The target is an Asp23/Gls24 family envelope stress response protein from Mycoplasmatota, possibly a single domain of it. Its site consists of an exposed strand, the helix beside it and the neighbouring loops.

Target sequence: MNLVEIKEIIDNAISSIAGIVEITPLEAENNVDFENTGLIVKTNPKHEDLIDITIGLVIMNNISAKNIVEEIHQIVTYYLAQKSLSLGSLTIYIKGIK

Starting binder, an 82-residue minibinder: SEEEEEEWEEDADISVEVFIPNDGGVKVPFELRSKNPKLQERLEKVKEEFEEKFKKAKDSNLDPLDLLDEFFEAVQEIVREA

Co-folded model of the target and the binder:
């Protein structure tokens, strides 16, 4: 229910990060991205208050991937906390560099 | 005389998976693919080298995210030289 709202918030926040070219669809091979949106948000199977997030990205050339991952982690944690939620796992696929 | 190769303008299709669990574990499987076959062989060597480094990082106190930046610098050098 609230996952749609959370997905929209995270999508907007991540799209604003300098160094991310686009959020790109995850391959359906692993059945991870049902909507082919590049952003998967679901409750953690161990704890309902934890949110698991999976993101597919294309990042800019000459950008620190570590900084991008750390910035995403901080931003996602911040917005989840605004909703009284916590980050469970964060999985980031860097699908390309442009 | 017409087999000019534009090694610098071809897109590199590079895919890396980074996993950051809330409990502090890190898992970094990755795959490298390039549309340029000259780059593919070199990228595969870099992939093999870094797979060993990431595997060893799990047994040590190395930050896998620092290795990720090192990996991308190596990839960039290959693309630049090609």
């Amino acid at each position: 229910m609230n996952l749609v709202e959370i997905k929209e918030i995270i999508d907007n926040a991540i799209s604003s990060i300098a160094g991310i070219v686009e959020i790109t669809p995850l391959e359906a091979e692993n059945n991870v991205d049902f909507e082919n949106t590049g952003l998967i948000v679901k409750t953690n199977p161990k704890h309902e208050d934890l949110i698991d997030i999976t993101i597919g990205l294309v990042i800019m050339n000459n950008i620190s991937a570590k900084n991008i991952v750390e910035e995403i982690h901080q931003i996602v944690t911040y917005y989840l906390a605004q909703k009284s939620l916590s980050l469970g796992s964060l999985t980031i696929y860097i699908k390309g560099i442009k | 005389s017409e087999e000019e190769e534009e090694e610098w303008e071809e897109d590199a299709d590079i895919s890396v998976e980074v996993f950051i669990p809330n409990d502090g574990g890190v898992k970094v499987p990755f795959e490298l693919r390039s549309k340029n076959p000259k780059l593919q062989e070199r990228l595969e060597k870099v992939k093999e080298e870094f797979e060993e480094k990431f595997k060893k990082a799990k047994d040590s106190n190395l930050d896998p995210l620092d290795l990720l930046d090192e990996f991308f610098e190596a990839v960039q050098e290959i693309v630049r030289e090609a």

All structures and outcomes here come from a structural model, so they are plausible predictions that no experiment has checked.

The binder's first strand pairs with the target's strand, with binder V16, V18, I20 and N22 making backbone hydrogen bonds to target I94, I92, L90 and G88, respectively. The binder's second helix lies against target S64, A65 and K66 and reaches to I97. Each variant is made from the incumbent, the best design so far, and compared with it. Edits always refer to the binder.

V18W replaces a valine in the pairing strand whose backbone hydrogen-bonds to target I92. The variant ranks lower than the starting design, which remains the incumbent. The model cannot place it on the target with confidence, so there are no new contacts to read. Tryptophan is probably too bulky for a position in the middle of the paired strands.

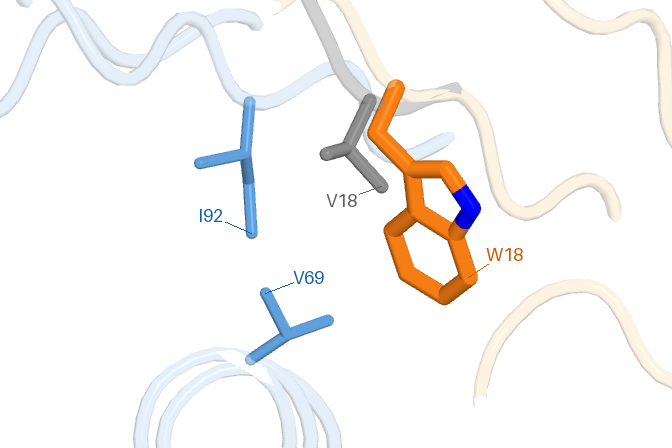
V18W beside target V69 and I92, with the old side chain gray, the new one orange and target residues blue, as in all the close-ups. In every panel, a dashed line is a polar contact in that particular model; some don't hold up in repeat predictions, and the text doesn't count them.

S15D changes a serine on the same strand that only grazes target I94 and K95. It scores level with the incumbent and is not kept. The aspartate rests against target Y93 and makes a backbone hydrogen bond to I94, but it also sits near the like charge of target E29. These effects may cancel.

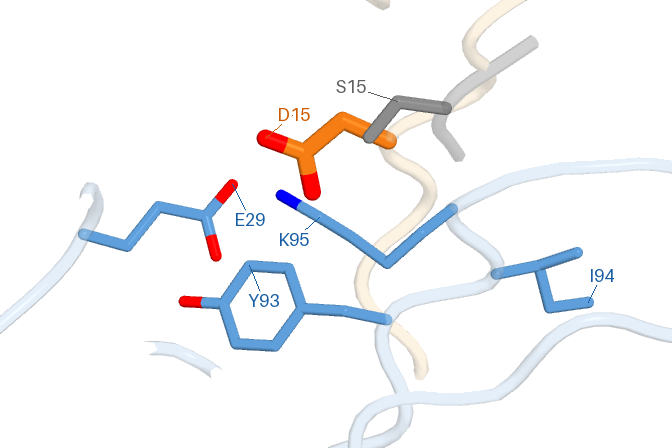
S15D with target E29, Y93, I94 and K95.

E2L, S15N and V18I come together. Binder E2 is a loop residue away from the interface, S15 skims target I94 and K95, and V18 pairs with target I92. The ranking is essentially unchanged, and the incumbent stays. Binder L2 finds no partner, N15 hydrogen-bonds to target E29, and I18 keeps the backbone bond while reaching target V69 and I94. The added contacts bring no net benefit in this combination.

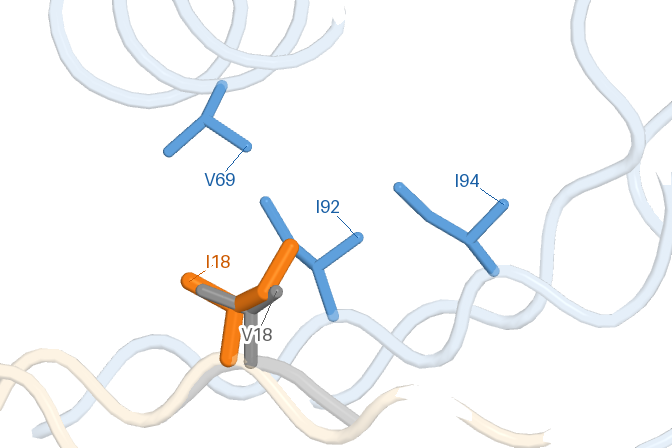
V18I with target V69, I92 and I94.

P21A removes a proline at the end of the pairing strand, in faint contact with target G88 and S89. This variant scores above the incumbent and takes its place. The alanine merely brushes target L90, so contacts do not explain the gain. Proline restricts the backbone and lacks an amide hydrogen, and removing it may let the strand end settle more easily.

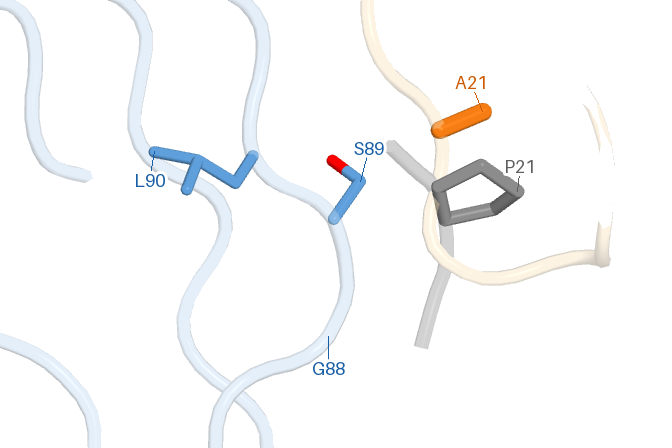
P21A with target G88, S89 and L90.

L65Q and D69H alter the binder's second helix. Binder L65 leans on target K66 and V69, while binder D69 hydrogen-bonds to target S64 and to the backbone of A65 and K66. The pair ranks far lower and is dropped. No reliable binding arrangement emerges. Aspartate is well suited to accepting hydrogen bonds from the exposed amides at the start of a helix, and histidine is likely a poor substitute, but glutamine also takes away a hydrophobic side chain. Either edit could be responsible.

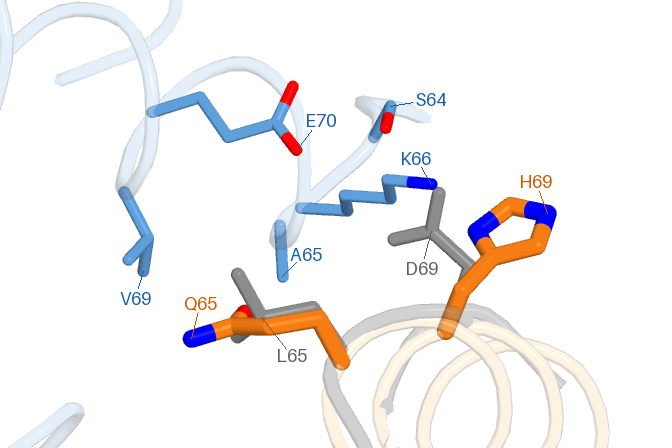
D69H and L65Q, laid onto the earlier design's pose, with target S64, A65, K66, V69 and E70.

S15D and V18I are next combined. In the incumbent, binder S15 lightly touches target I94 and K95, and V18 has only marginal contact with target I92 and I94. The variant scores neither above nor below it and is set aside. Binder D15 now forms a salt bridge with target K95, and I18 nestles among target V69, I92 and I94 with a backbone bond to I92. The contacts look favorable and give no clue why the ranking holds still.

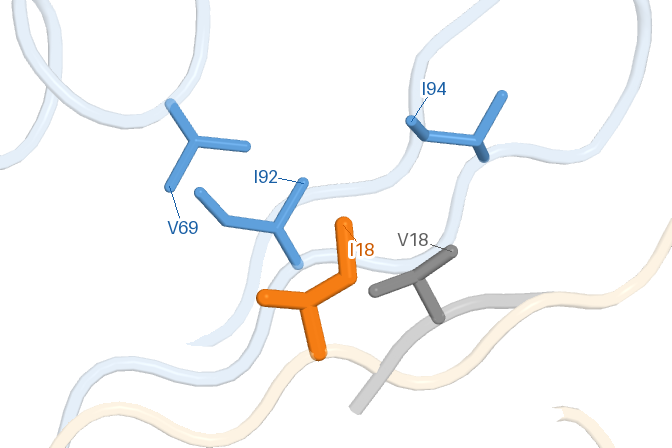
V18I with target V69, I92 and I94.

S15D returns with two helix edits, F72L and Q76K. Binder S15 again just grazes target I94 and K95, F72 lies against target A65, I94 and I97, and Q76 touches target N61 and hydrogen-bonds to the backbone of N62. The variant ranks higher, and all three edits enter the incumbent. Binder D15 forms the salt bridge with target K95, though it remains near target E29. L72 keeps only the contact with target I97, and K76 hydrogen-bonds to target N61 and also touches I97. Elsewhere, binder N22 gains a backbone bond to target G88, while binder I20 loses touch with target V69. Since S15D made no difference earlier, the helix edits may matter more, but neither is tested alone.

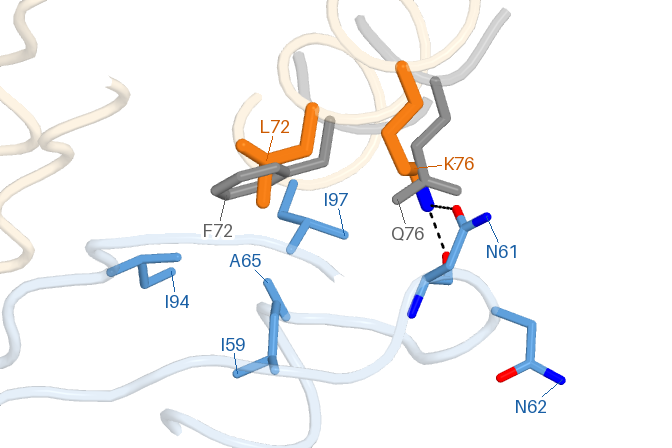
Q76K and F72L with target I59, N61, N62, A65, I94 and I97.

V18F puts an aromatic ring in place of a valine that now touches target V69 and pairs with I92. It scores below the incumbent and is discarded. The phenylalanine hardly engages target I92, Y93 or I94, and the backbone bond is gone. Along the strand, binder I20 loses its side-chain contact with target L90, and binder F19 shifts from target S89 to T91. As with tryptophan, the ring seems too large to let the strands pair closely.

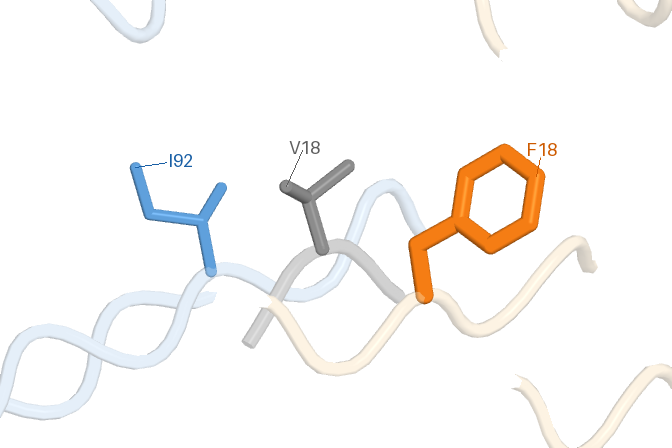
V18F with target I92, the old binder laid onto the new pose.

I14R changes an isoleucine at the start of the pairing strand, loosely in touch with target I94, K95 and G96. The result ranks lower, so the isoleucine stays. Arginine only skims target K95 and G96, and binder E17, F19 and I20 lose side-chain contacts with target T91, S89 and L90. A long, charged residue may unsettle the strand here, perhaps because target K95 carries the same charge.

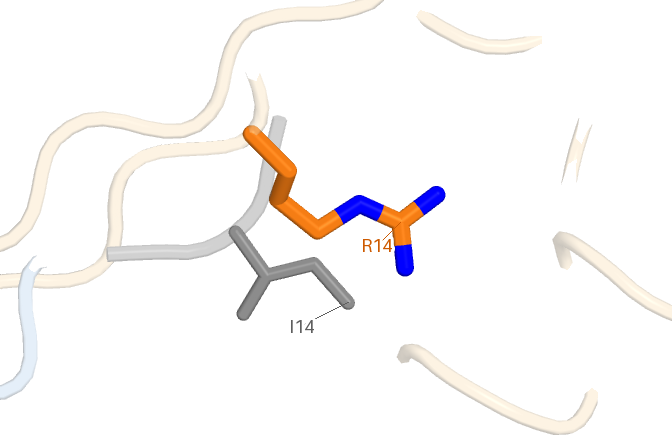
I14R, the old binder laid onto the new pose, with no target residue close enough to draw.

V18I is paired with P29V. Binder V18 touches target V69 and pairs with I92, whereas P29 lies in the binder's second strand, off the interface. Together they score far above the incumbent, and both are carried forward. Binder I18 keeps the backbone bond and fills the space among target V69, I92 and I94, while V29 makes no lasting contact with the target. Valine suits a strand much better than proline and may steady the binder's sheet. Earlier variants carrying V18I showed no gain, which hints at a role for P29V, but the background has changed too and the credit cannot be divided.

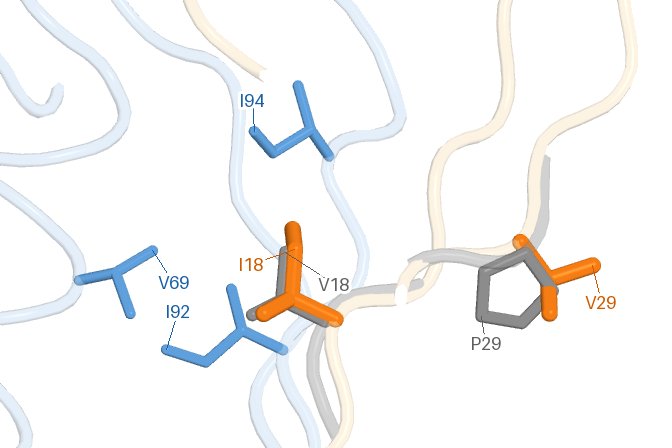
V18I and P29V, with target V69, I92 and I94.

V16W enlarges a valine whose backbone hydrogen-bonds to target I94. This variant falls far below the incumbent and is rejected. The tryptophan has no stable contact with the target, and the backbone bond disappears. Binder W8 gains a contact with target I97, but binder I20, N22 and D66 lose contacts with target H73, L87 and K66. Losses so widely spread suggest that the large ring disturbs how the whole binder sits.

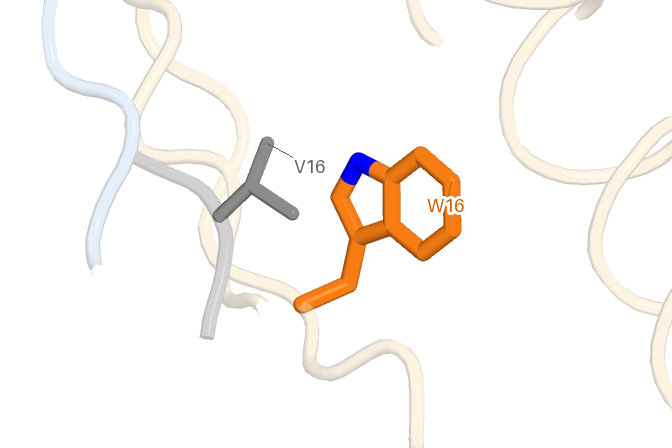
V16W, the old binder laid onto the new pose, with no target residue near enough to show.

F19R and A21M change two strand residues, of which F19 rests on target S89 and A21 scarcely reaches target G88. The variant ranks about even with the incumbent, which stays. Binder R19 brushes target L90 and T91, M21 remains marginal at G88, and binder N22 loses a hydrogen bond to the backbone of target L87. Both side chains probably point away from the buried face, leaving room for long replacements.

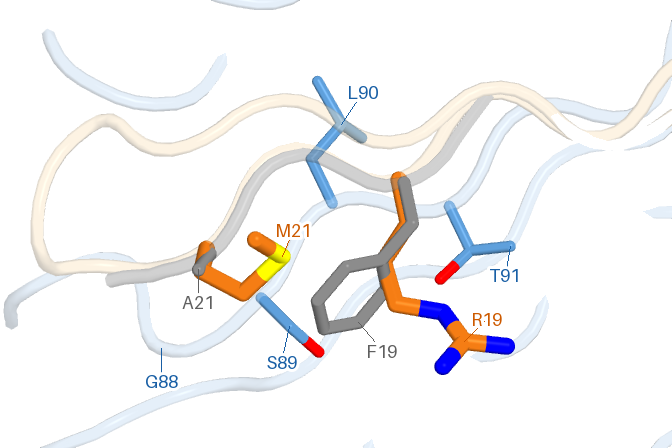
F19R and A21M with target G88, S89, L90 and T91.

E17M replaces a glutamate that lies across target T91 and Y93. There is no real change in rank, and the edit is not adopted. Methionine touches the same residues, which suggests that this contact uses the length of the side chain more than its charge.

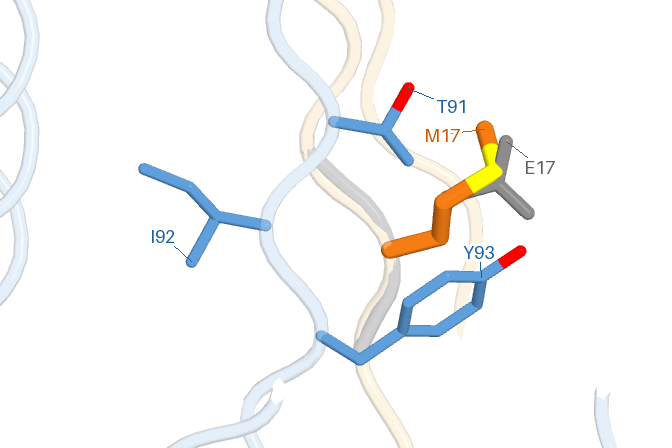
E17M with target T91, I92 and Y93.

I20K and D66R introduce positive charges in the strand and the helix. Binder I20 sits against target H73 and L90 and pairs with the L90 backbone, while binder D66 forms a salt bridge with target K66. The variant scores far below the incumbent, and neither edit survives. Binder K20 leaves the interface, and R66 still touches target K66 but cannot form the bridge. The binder shifts, so that its G25 and K27 now pair with target L90, while its D15 and V16 lose their bonds to target K95 and I94. A charge in a hydrophobic spot and a like charge beside a lysine are both plausible causes, and this variant does not separate them.

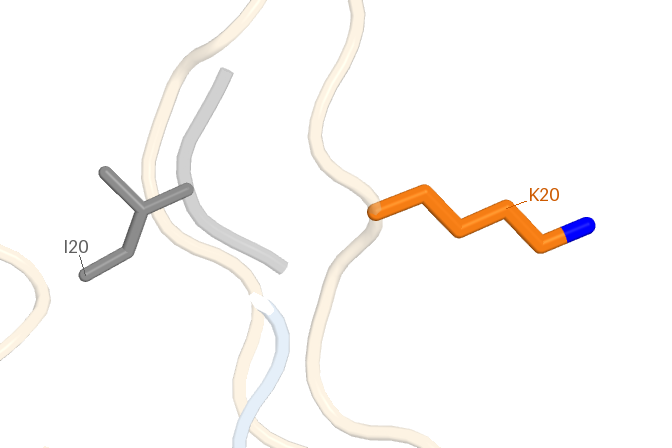
I20K, the old binder laid onto the new pose, with no target residue close enough to draw.

I14L swaps an isoleucine for its isomer at a position that only skirts target I94, K95 and G96. It ranks higher and becomes the incumbent. Leucine is also in light contact, now with target I94, K95 and I97, and binder W8 comes to rest on target I97. The differently branched chain may help this end of the binder settle around I97, keeping the hydrophobic character that arginine lacked.

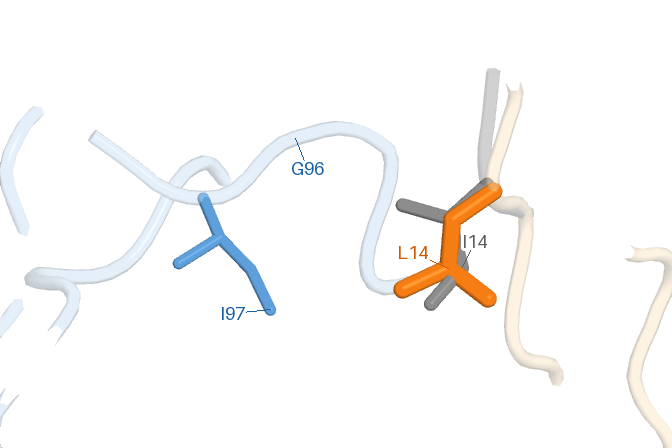
I14L with target G96 and I97.

V28I, S34H and D59S change two residues in the binder's second strand and one in its first helix, none in regular contact with the target. The combination scores below the incumbent and is not retained. The new residues also stay off the interface, and the only addition is a contact between binder L65 and target E70. The contacts leave the decline unexplained, and it may arise within the binder's own fold.

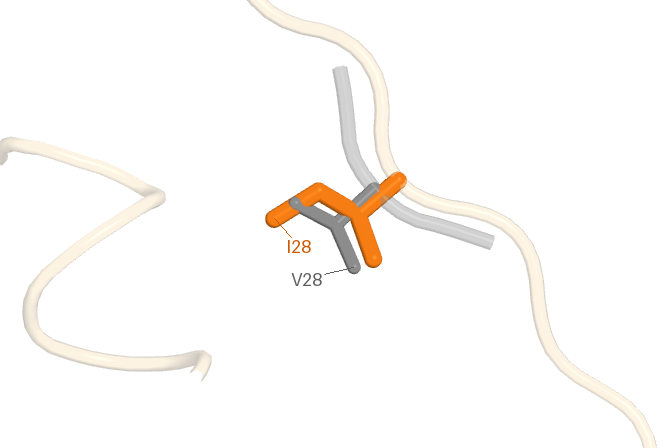
V28I, with no target residue within drawing range.

F19T trades the ring resting on target S89 for a small polar side chain. The variant and the incumbent rank alike, so phenylalanine remains. Threonine makes only glancing contact with target L90 and T91. As the earlier arginine also suggested, the contact with S89 appears dispensable.

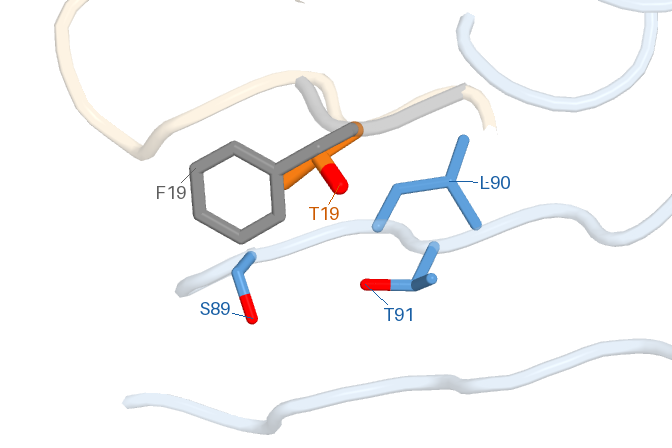
F19T with target S89, L90 and T91.

L65M and D69M revisit the second helix, where binder L65 touches target K66 and V69, and binder D69 hydrogen-bonds to target S64 and the backbone of A65 and K66. The variant ranks far lower and is discarded. Binder M65 preserves the leucine's contacts, while M69 lies against target S64, A65 and K66 with none of the aspartate's hydrogen bonds. Binder D66 and L68 also lose contacts with target K66 and A65, although binder K76 gains one with target I97. The lost hydrogen bonds are the likeliest cause, consistent with the histidine variant, but position 65 changes in both cases.

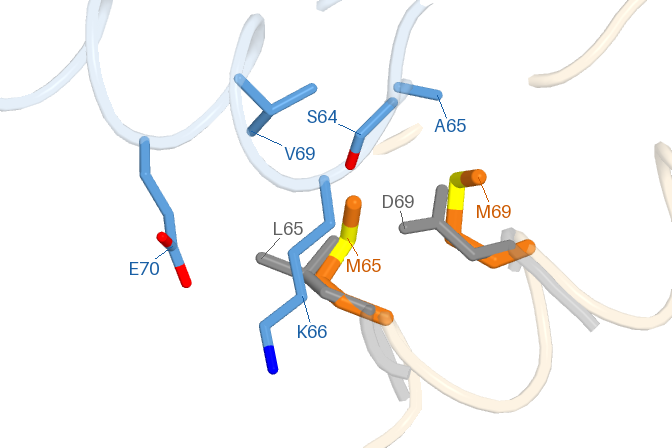
D69M and L65M with target S64, A65, K66, V69 and E70.

D59S alone changes a residue in the binder's first helix that does not engage the target. It scores on a par with the incumbent and is left out. The serine stays off the interface as well. The earlier decline with this edit therefore probably involves V28I, S34H or an interaction among the three.

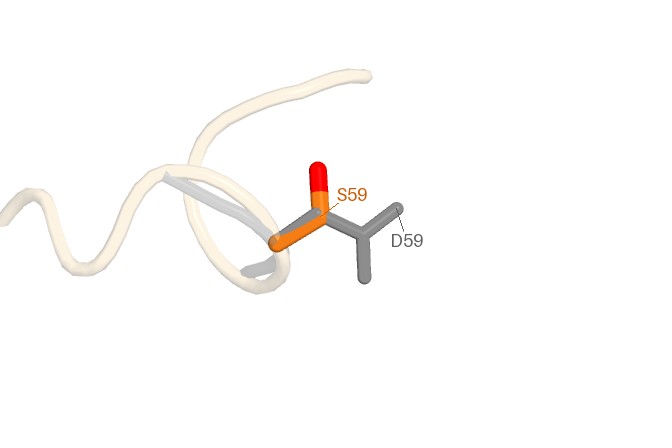
D59S, with no target residue close enough to show.

The best design overall is the incumbent established by I14L. It carries I14L, S15D, V18I, P21A, P29V, F72L and Q76K, ranks far higher than the start, and has a confidently predicted interface.

Final binder: SEEEEEEWEEDADLDVEIFIANDGGVKVVFELRSKNPKLQERLEKVKEEFEEKFKKAKDSNLDPLDLLDEFLEAVKEIVREA

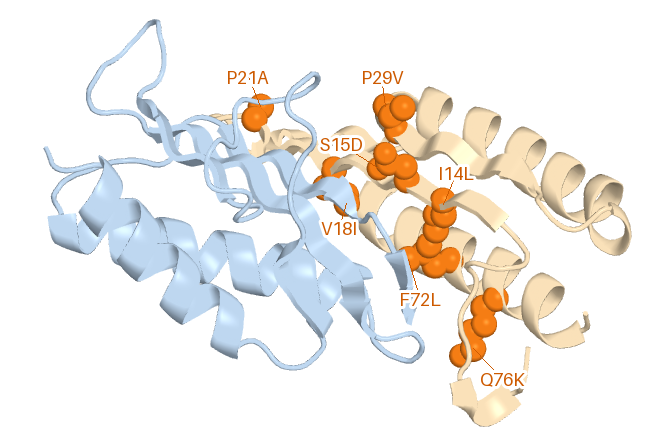
The whole final complex, with the target pale blue, the binder pale orange and the side chains that differ from the start as orange spheres.

The predictions favor a binder that pairs a strand with target G88 to I94 through the backbone of its positions 16, 18, 20 and 22. The side chains facing the target's helix do best when aliphatic and moderate in size: valine at 16, isoleucine or valine at 18 by target V69, I92 and I94, and isoleucine at 20 by target H73 and L90. Large rings at 16 or 18 are disfavored, as is probably a charge at 20. Position 14 prefers leucine to isoleucine, with arginine below isoleucine. Positions 15, 17 and 19 are more tolerant, and aspartate at 15 can pair with target K95. The best design also does without the strand prolines at 21 and 29, though only the first is removed in isolation.

On the binder's helix, the predictions favor keeping aspartate at 69 for target S64 and the backbone of A65 and K66, together with leucine at 65 against target K66 and V69. Aspartates at 63 and 66 complement target K66, and a positive charge at 66 is best avoided, although the evidence for 65, 66 and 69 comes only from paired edits. Binder L68 covers target A65, binder W8 and L72 flank target I97, and binder K76 hydrogen-bonds to target N62 at the rim.